The target was a bacterial plasmid mobilization protein.

Target sequence: MTENNRLAIRLNDKEMEKIAQSAATYGLTKSQYLKQVAQKSYLRKPLFDNATQQLIVRELAHQGNNLNQIAKYINANAANNIDMDRLNYNFEQIAKGYEKLWQQLQK

Starting minibinder sequence: MKKEEILKSLEKEYKKMQKEADEKFEKNKKKFSKEQKLLYFLPREYAELIFKAAKRAFSSSSLSSENQQKIKNPLLNLFKRILFPN

Here is the predicted structure of the unmutated complex.
Amino acid sequence: MTENNRLAIRLNDKEMEKIAQSAATYGLTKSQYLKQVAQKSYLRKPLFDNATQQLIVRELAHQGNNLNQIAKYINANAANNIDMDRLNYNFEQIAKGYEKLWQQLQK
Amino acid sequence: MKKEEILKSLEKEYKKMQKEADEKFEKNKKKFSKEQKLLYFLPREYAELIFKAAKRAFSSSSLSSENQQKIKNPLLNLFKRILFPN
């Protein structure tokens, strides 16, 4: 293929250094590196609108906290009888939170 | 049952549920929008997070086999509710 086009871009020193280091890692010139990266990738499109993304992030953060609390409880009480009512409540909250998210995403 | 056997049994049932969920998705994937395909991945990521936490807890030397057996069935039911919502 004939290379008939030229692109010029302005970069700050930090951006240039990162491109130079990355290109050197692959044994490429800066130009070759940029062309290969551009051919192999594109900017990622969001899968959900912004409101839906925020809902998912909030729900995952809540469940991460709930799971940490369950793990802490089990570890602190492993030598004793575990209070199954407390554990079942935490499992139910996880299940209900997920079911609510699922219903909202399906409308 | 020994603690190792209880964990192995939990992991076997969990992986069976994941496989069943995969088969259900493949059966229905023509009906799913792009957003609904992500709803397929969300339950799997969620269940996997819970399973990894459970695996750490069941591997703890302080957790008795009696307590492991008490936790196993409620935990499996939680996985069912996440992987097979109505």
């Amino acid at each position: 293929m004939t290379e008939n086009n030229r692109l010029a871009i302005r970069l700050n020193d930090k951006e240039m250094e990162k491109i130079a280091q990355s290109a050197a890692t692959y044994g490429l010139t800066k130009s070759q590196y940029l062309k290969q990266v551009a051919q192999k990738s594109y900017l990622r499109k969001p899968l959900f609108d912004n409101a839906t993304q925020q809902l998912i992030v909030r729900e995952l953060a809540h469940q991460g906290n709930n799971l940490n609390q369950i793990a802490k409880y089990i570890n602190a009480n492993a030598a004793n009888n575990i209070d199954m009512d407390r554990l079942n409540y935490n499992f139910e909250q996880i299940a209900k939170g997920y079911e609510k998210l699922w219903q909202q995403l399906q409308k | 049952m020994k603690k190792e056997e209880i964990l192995k049994s939990l992991e076997k049932e969990y992986k069976k549920m994941q496989k069943e969920a995969d088969e259900k998705f493949e059966k229905n994937k023509k009906k799913f929008s792009k957003e609904q395909k992500l709803l397929y991945f969300l339950p799997r990521e969620y269940a996997e997070l819970i399973f990894k936490a459970a695996k750490r807890a069941f591997s703890s030397s302080s957790l008795s086999s009696e307590n492991q057996q008490k936790i196993k069935n409620p935990l499996l039911n939680l996985f069912k509710r996440i992987l097979f919502p109505n």

All structures were predicted, and each change was judged by the model's score for the interface, not by measurement.

The first mutant, K70I, ranked far worse than the starting design. Lys70, in the binder's third helix, had rested against target Met84, and with isoleucine there the model could not place the binder reliably. Lysine can lay its long, flexible stem on a methionine while keeping its charge in water, which the short, branched isoleucine may have been unable to imitate. The starting design remained the incumbent.

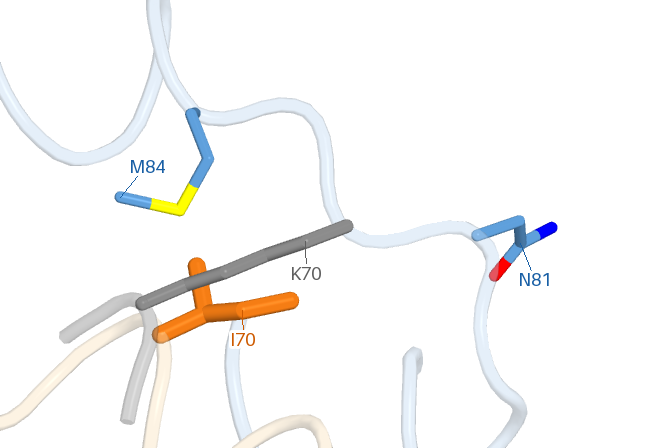
K70I is shown with the old side chain in gray, the new one in orange, and target Asn81 and Met84 in blue. Here and below, any dashes link polar atoms that lie close in one sampled model; a bond that most other predictions lack is treated as absent in the text.

P85I, in the binder's C-terminal tail, was level with the incumbent by the score. Pro85 had touched target Trp102, and isoleucine kept that contact while also reaching target Tyr98 and Glu99. A wider footprint at this end of the chain brought no evident benefit, and the substitution was not kept.

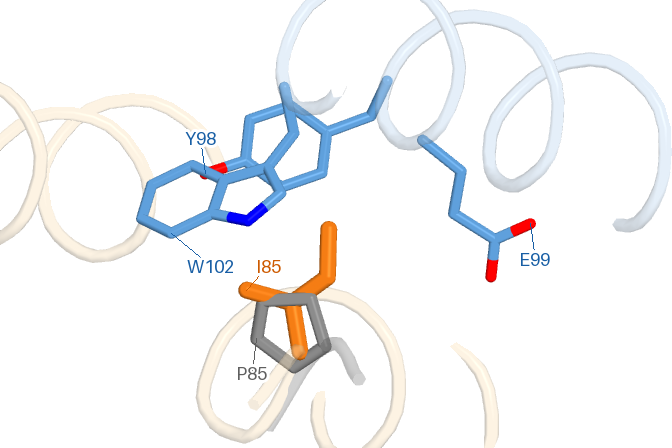
P85I is shown with target Tyr98, Glu99 and Trp102.

N67D, early in the third helix, was inferior by the score and was dropped. Binder Asn67 had formed hydrogen bonds to the backbone of target Ala78 and Asn80 and had lain against Ile82 in the same loop. Aspartate has a similar shape but carries a negative charge and lacks the amide's hydrogen bond donor, so it probably suited that backbone poorly. The mutant gave no dependable pose in which to check this.

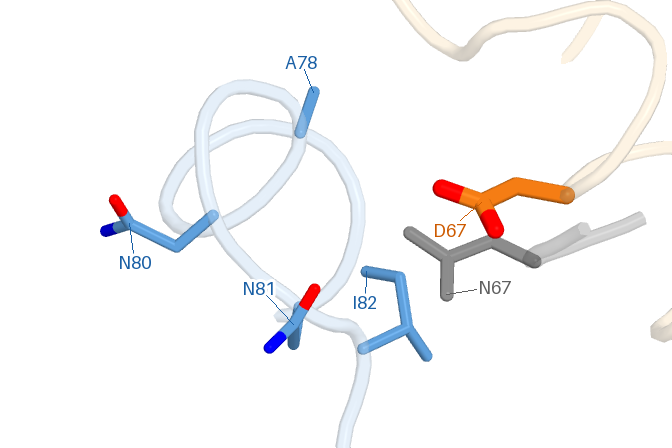
N67D is shown with target Ala78, Asn80, Asn81 and Ile82.

L49I, in the second helix, left the ranking about where it was. Binder Leu49 had sat against target Leu67, which isoleucine only grazed, while binder Leu42 picked up a contact with target Leu60. One hydrophobic contact may have made up for the other. The incumbent stayed.

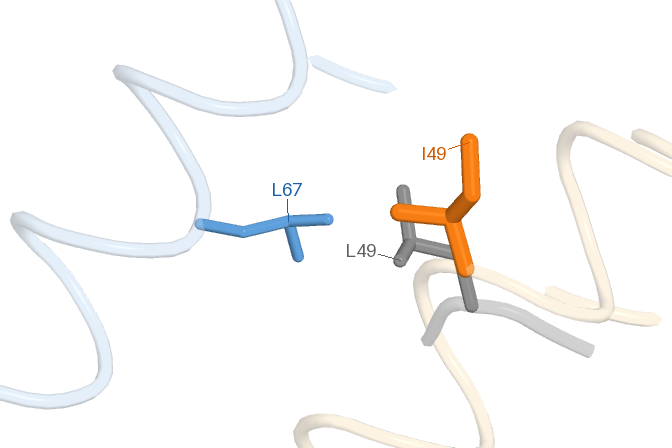
L49I is shown with target Leu67.

P74M, in the third helix, ranked far better. Binder Pro74 had met only target Phe91, whereas methionine spread across target Met84, Leu87, Asn88 and Phe91. Its long, pliable side chain plausibly filled a largely hydrophobic patch that proline could not cover, and removing a proline from within a helix may also have helped. Binder Asn67 meanwhile gave up its hydrogen bonds to the target loop and its contact with target Ile82, settling against target Met84 instead. Those loop contacts were apparently dispensable in the new arrangement. This mutant became the incumbent.

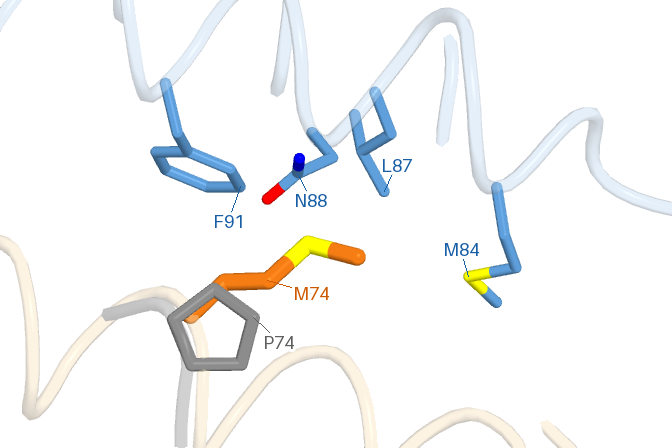
P74M is shown with target Met84, Leu87, Asn88 and Phe91, with the old binder laid onto the new pose.

I50L+L63R was far inferior by the score and was discarded. Binder Ile50, in the second helix, had contacted target Leu67, and binder Leu63, in the loop before the third helix, had covered target Ile74 and Ala78. The prediction for the mutant was too uncertain to show new contacts. Placing a charged arginine on that nonpolar surface was a plausible cause, but the altered branching at position 50 could also have mattered, and neither substitution was tried alone.

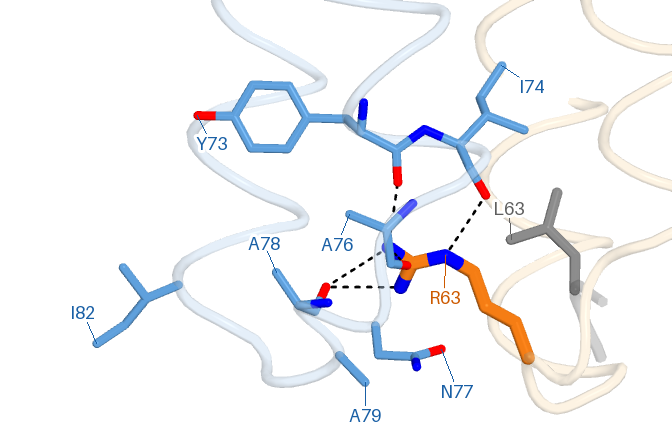
L63R is shown with nearby target residues, including Tyr73, Ile74, Ala78 and Ile82.

K12E, in the first helix, made no appreciable difference to the ranking and was not retained. Neither lysine nor glutamate held a consistent contact with the target, which probably explained why even a charge reversal was tolerated.

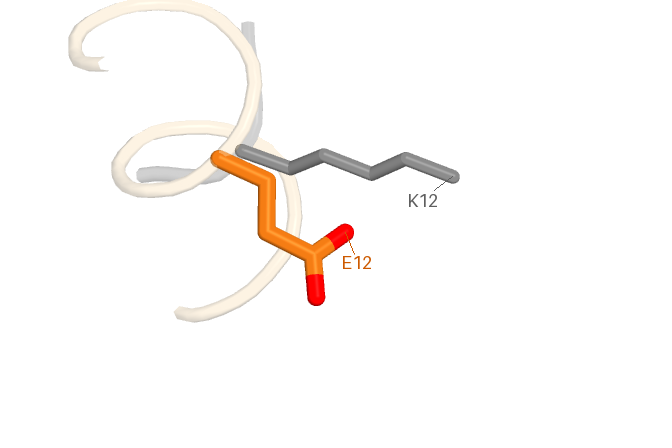
K12E is shown, with no target residue near enough to be drawn.

E35Q, in the second helix, ranked alongside the incumbent. Binder Glu35 only brushed target Leu47 in this design, and glutamine made similarly faint contact with target Phe48 and Leu105. The charge seemed to count for little at the margin of this hydrophobic patch, and glutamate stayed.

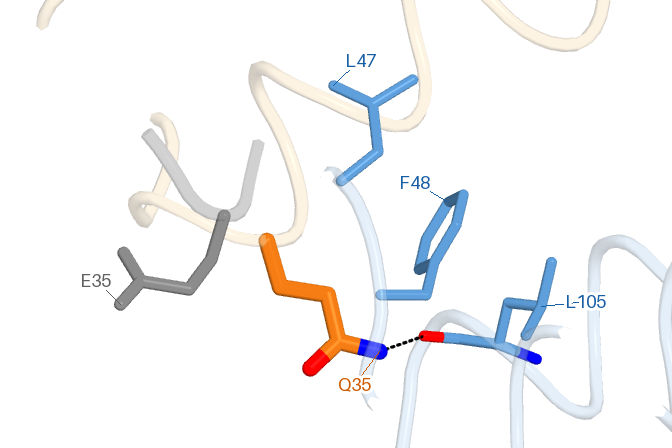
E35Q is shown with target Leu47, Phe48 and Leu105.

Y46Q, also in the second helix, was superior by the score. Binder Tyr46 had lain against target Leu60, Gln63, Ile94 and Tyr98. Glutamine kept only Leu60 and Tyr98 as partners but added a hydrogen bond to Tyr98. The binder also shifted, bringing its Lys34 onto target Leu47, its Leu39 onto target Gln106 and its Leu42 onto target Trp102. The gain may have come from the hydrogen bond, from a slimmer side chain letting the helix settle differently, or from both. Y46Q joined P74M in the incumbent.

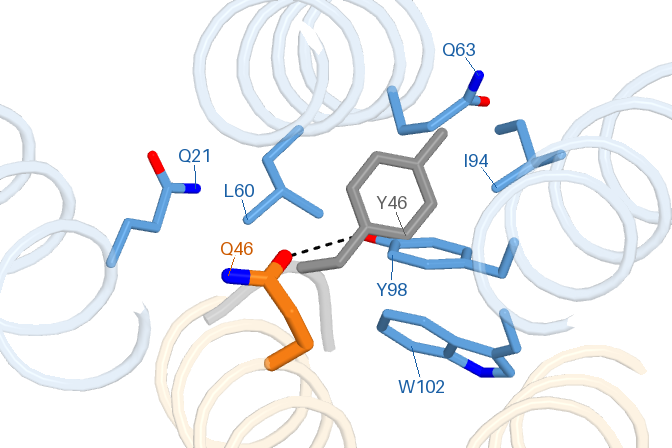
Y46Q is shown with surrounding target residues, including Leu60, Gln63, Ile94 and Tyr98.

L78F, in the third helix, ranked far worse. Binder Leu78 had fitted against target Phe91, Ile94 and Ala95, and phenylalanine kept these and reached target Leu67 as well. However, the binder moved, and its Lys34, Leu39 and Leu42 lost the contacts they had just gained. In exchange, binder Leu39, Pro43 and Ile82 met target Leu101, Tyr98 and Ala95, respectively. The ring was probably too bulky for the site and pushed the binder into a less favorable position despite the new contacts. Leucine was retained.

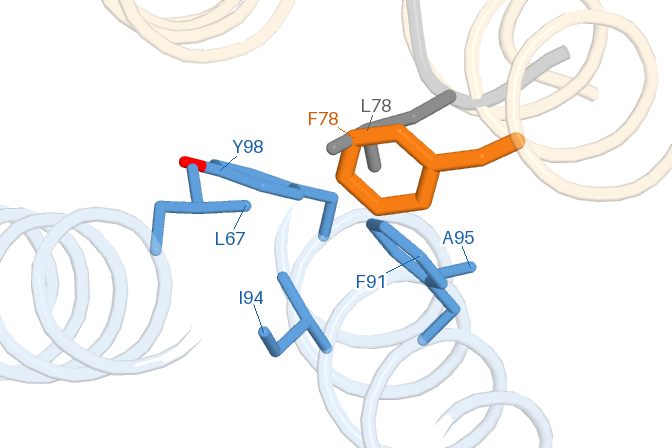
L78F is shown with target Leu67, Phe91, Ile94, Ala95 and Tyr98.

Q46L was inferior to the incumbent by the score. Leucine still touched target Tyr98 but could not hydrogen bond to it, and it no longer met target Leu60. Binder Leu39 and Leu42 lost target Gln106 and Trp102, respectively, and a salt bridge between binder Glu45 and target Lys30 disappeared. Since glutamine outranked both tyrosine and leucine, simply removing the ring seemed insufficient, and the flexible, polar amide probably mattered in its own right. Gln46 stayed.

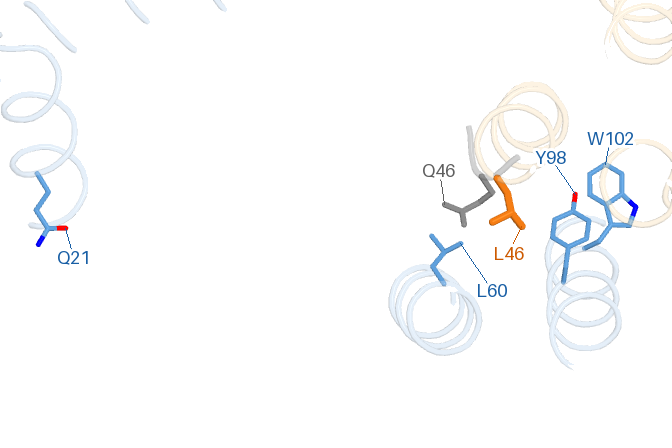
Q46L is shown with target Gln21, Leu60, Tyr98 and Trp102.

L39I+N67D scored about the same as the incumbent and was not adopted. In the second helix, binder Leu39 had contacted target Trp102, Leu105 and Gln106, whereas isoleucine contacted target Phe48 and Leu105. Binder Asp67 leaned on target Met84 just as asparagine had. The contact of binder Lys34 with target Leu47 was lost, as was the salt bridge from binder Glu45 to target Lys30. N67D had been costly in the starting design, and it may have been tolerated here because Asn67 no longer had hydrogen bonds to the target loop to lose, although compensation by L39I could not be excluded.

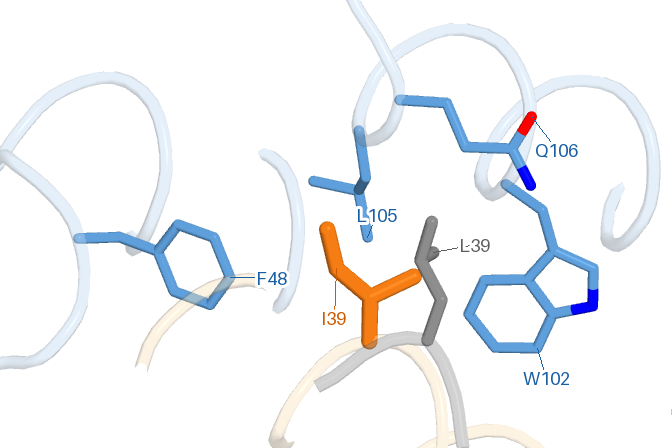
L39I is shown with target Phe48, Trp102, Leu105 and Gln106.

A57T+P85I ranked better, and both substitutions entered the incumbent. Binder Ala57, late in the second helix, had made no lasting contact, while the larger threonine reached target Ile74, a nonpolar partner suited to its methyl group. Binder Ile85 lay against target Trp102, as proline had. The new contact and the earlier neutral result for P85I suggested a role for Thr57, but that result came from a different background and A57T was never tried alone, so the gain could be assigned only to the pair.

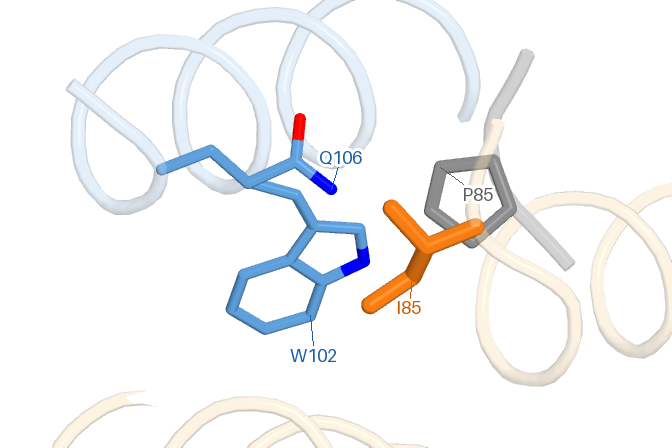
P85I is shown with target Trp102 and Gln106.

N86F, at the binder's C-terminus, proved inferior by the score and was set aside. Asn86 had lightly touched target Gln103 and Gln106, and phenylalanine found no stable partner. Binder Ile85 gained contact with target Glu99, but binder Arg81 stopped packing against that residue, and the hydrogen bond from the backbone of binder Ile82 to target Trp102 was lost. A large hydrophobic ring with nowhere to bury itself may have disturbed its neighbors.

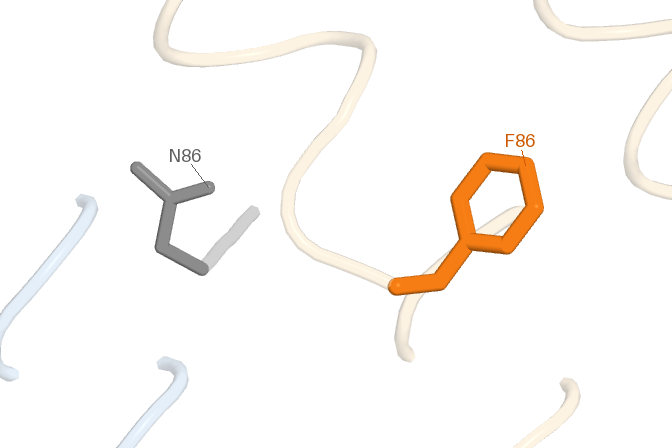
N86F is shown with the old binder laid onto the new pose and no target residue near enough to be drawn.

E35Q, tried on the updated incumbent, again ranked about the same. This time glutamine made fuller contact with target Phe48, in place of glutamate's glancing touch on target Leu47. The closer packing did not register in the ranking, and the substitution was not carried forward.

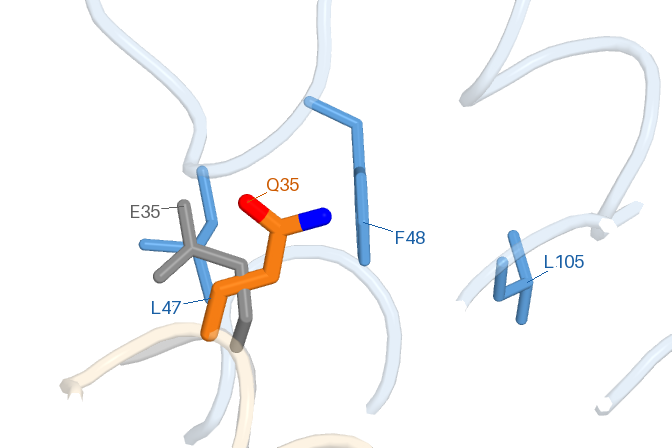
E35Q is shown beside target Leu47, Phe48 and Leu105.

A54M, in the second helix, was neither superior nor inferior by the score. Binder Ala54 had lacked a regular partner, while methionine reached target Leu67, and binder Ile71 gained a contact with target Phe91. The contacts did not explain why this added hydrophobic packing brought no benefit. The incumbent kept alanine.

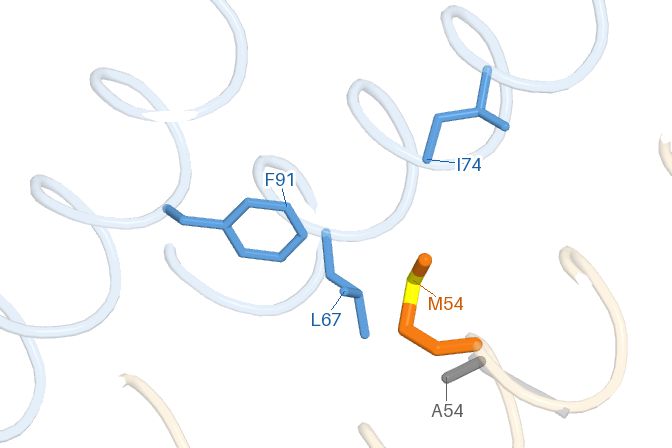
A54M is shown with target Leu67, Ile74 and Phe91.

L75A, in the third helix, roughly tied with the incumbent and did not replace it. Binder Leu75 had rested on target Phe91, which alanine scarcely reached. Binder Met74 and Leu78 also covered that ring in the incumbent, which may have made the leucine at position 75 redundant.

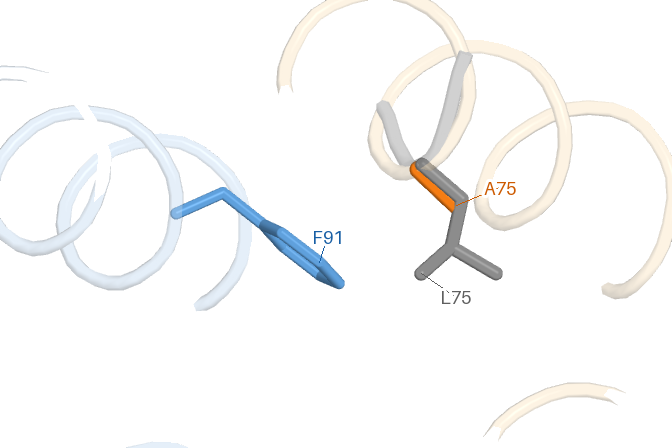
L75A is shown with target Phe91.

The best design overall carried Y46Q+A57T+P74M+P85I. It ranked far better than the starting design, and its interface was predicted with confidence.

Final sequence: MKKEEILKSLEKEYKKMQKEADEKFEKNKKKFSKEQKLLYFLPREQAELIFKAAKRTFSSSSLSSENQQKIKNMLLNLFKRILFIN

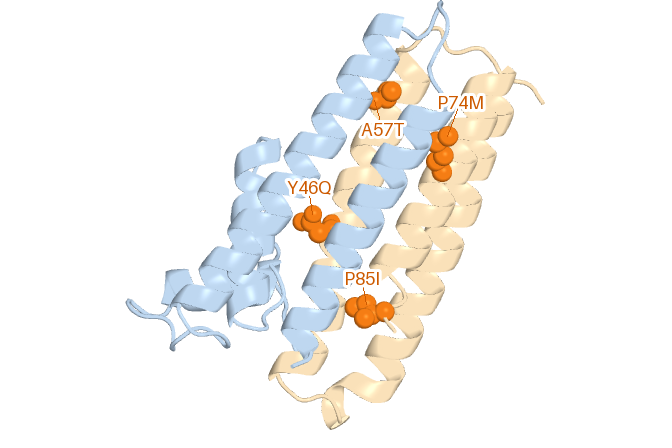
The whole final complex is shown with the target in pale blue, the binder in pale orange, and the side chains that differ from the start as orange spheres.

The predictions favored a binder that laid two helices along the target's long, mostly hydrophobic surface. On the third helix, they favored a long, flexible, nonpolar side chain at position 74, where methionine spanned target Met84, Leu87, Asn88 and Phe91, and a medium-sized leucine at position 78 against target Phe91, Ile94 and Ala95. On the second helix, they preferred glutamine at position 46, hydrogen bonded to target Tyr98, over either tyrosine or leucine. They also favored keeping binder Lys70 beside target Met84, keeping the binder's Ile50 and Leu63 pair over target Leu67, Ile74 and Ala78, and adding Thr57 and Ile85 together against target Ile74 and Trp102. Binder Leu38 on target Leu47 and Phe48, binder Ile82 on target Tyr98, and the salt bridges from binder Arg81 to target Glu92 and Glu99 appeared in both the starting and final models, but those positions were never varied.

The predictions disfavored phenylalanine at binder positions 78 and 86, isoleucine at 70, the I50L+L63R combination, and aspartate at 67 where asparagine was bonded to the target's backbone. They were largely indifferent to the substitutions tried at positions 12, 35, 49, 54 and 75. Added contact alone was a poor guide to predicted binding, and the favored side chains appeared to be those whose size and polarity fitted their own site while leaving the rest of the binder well seated.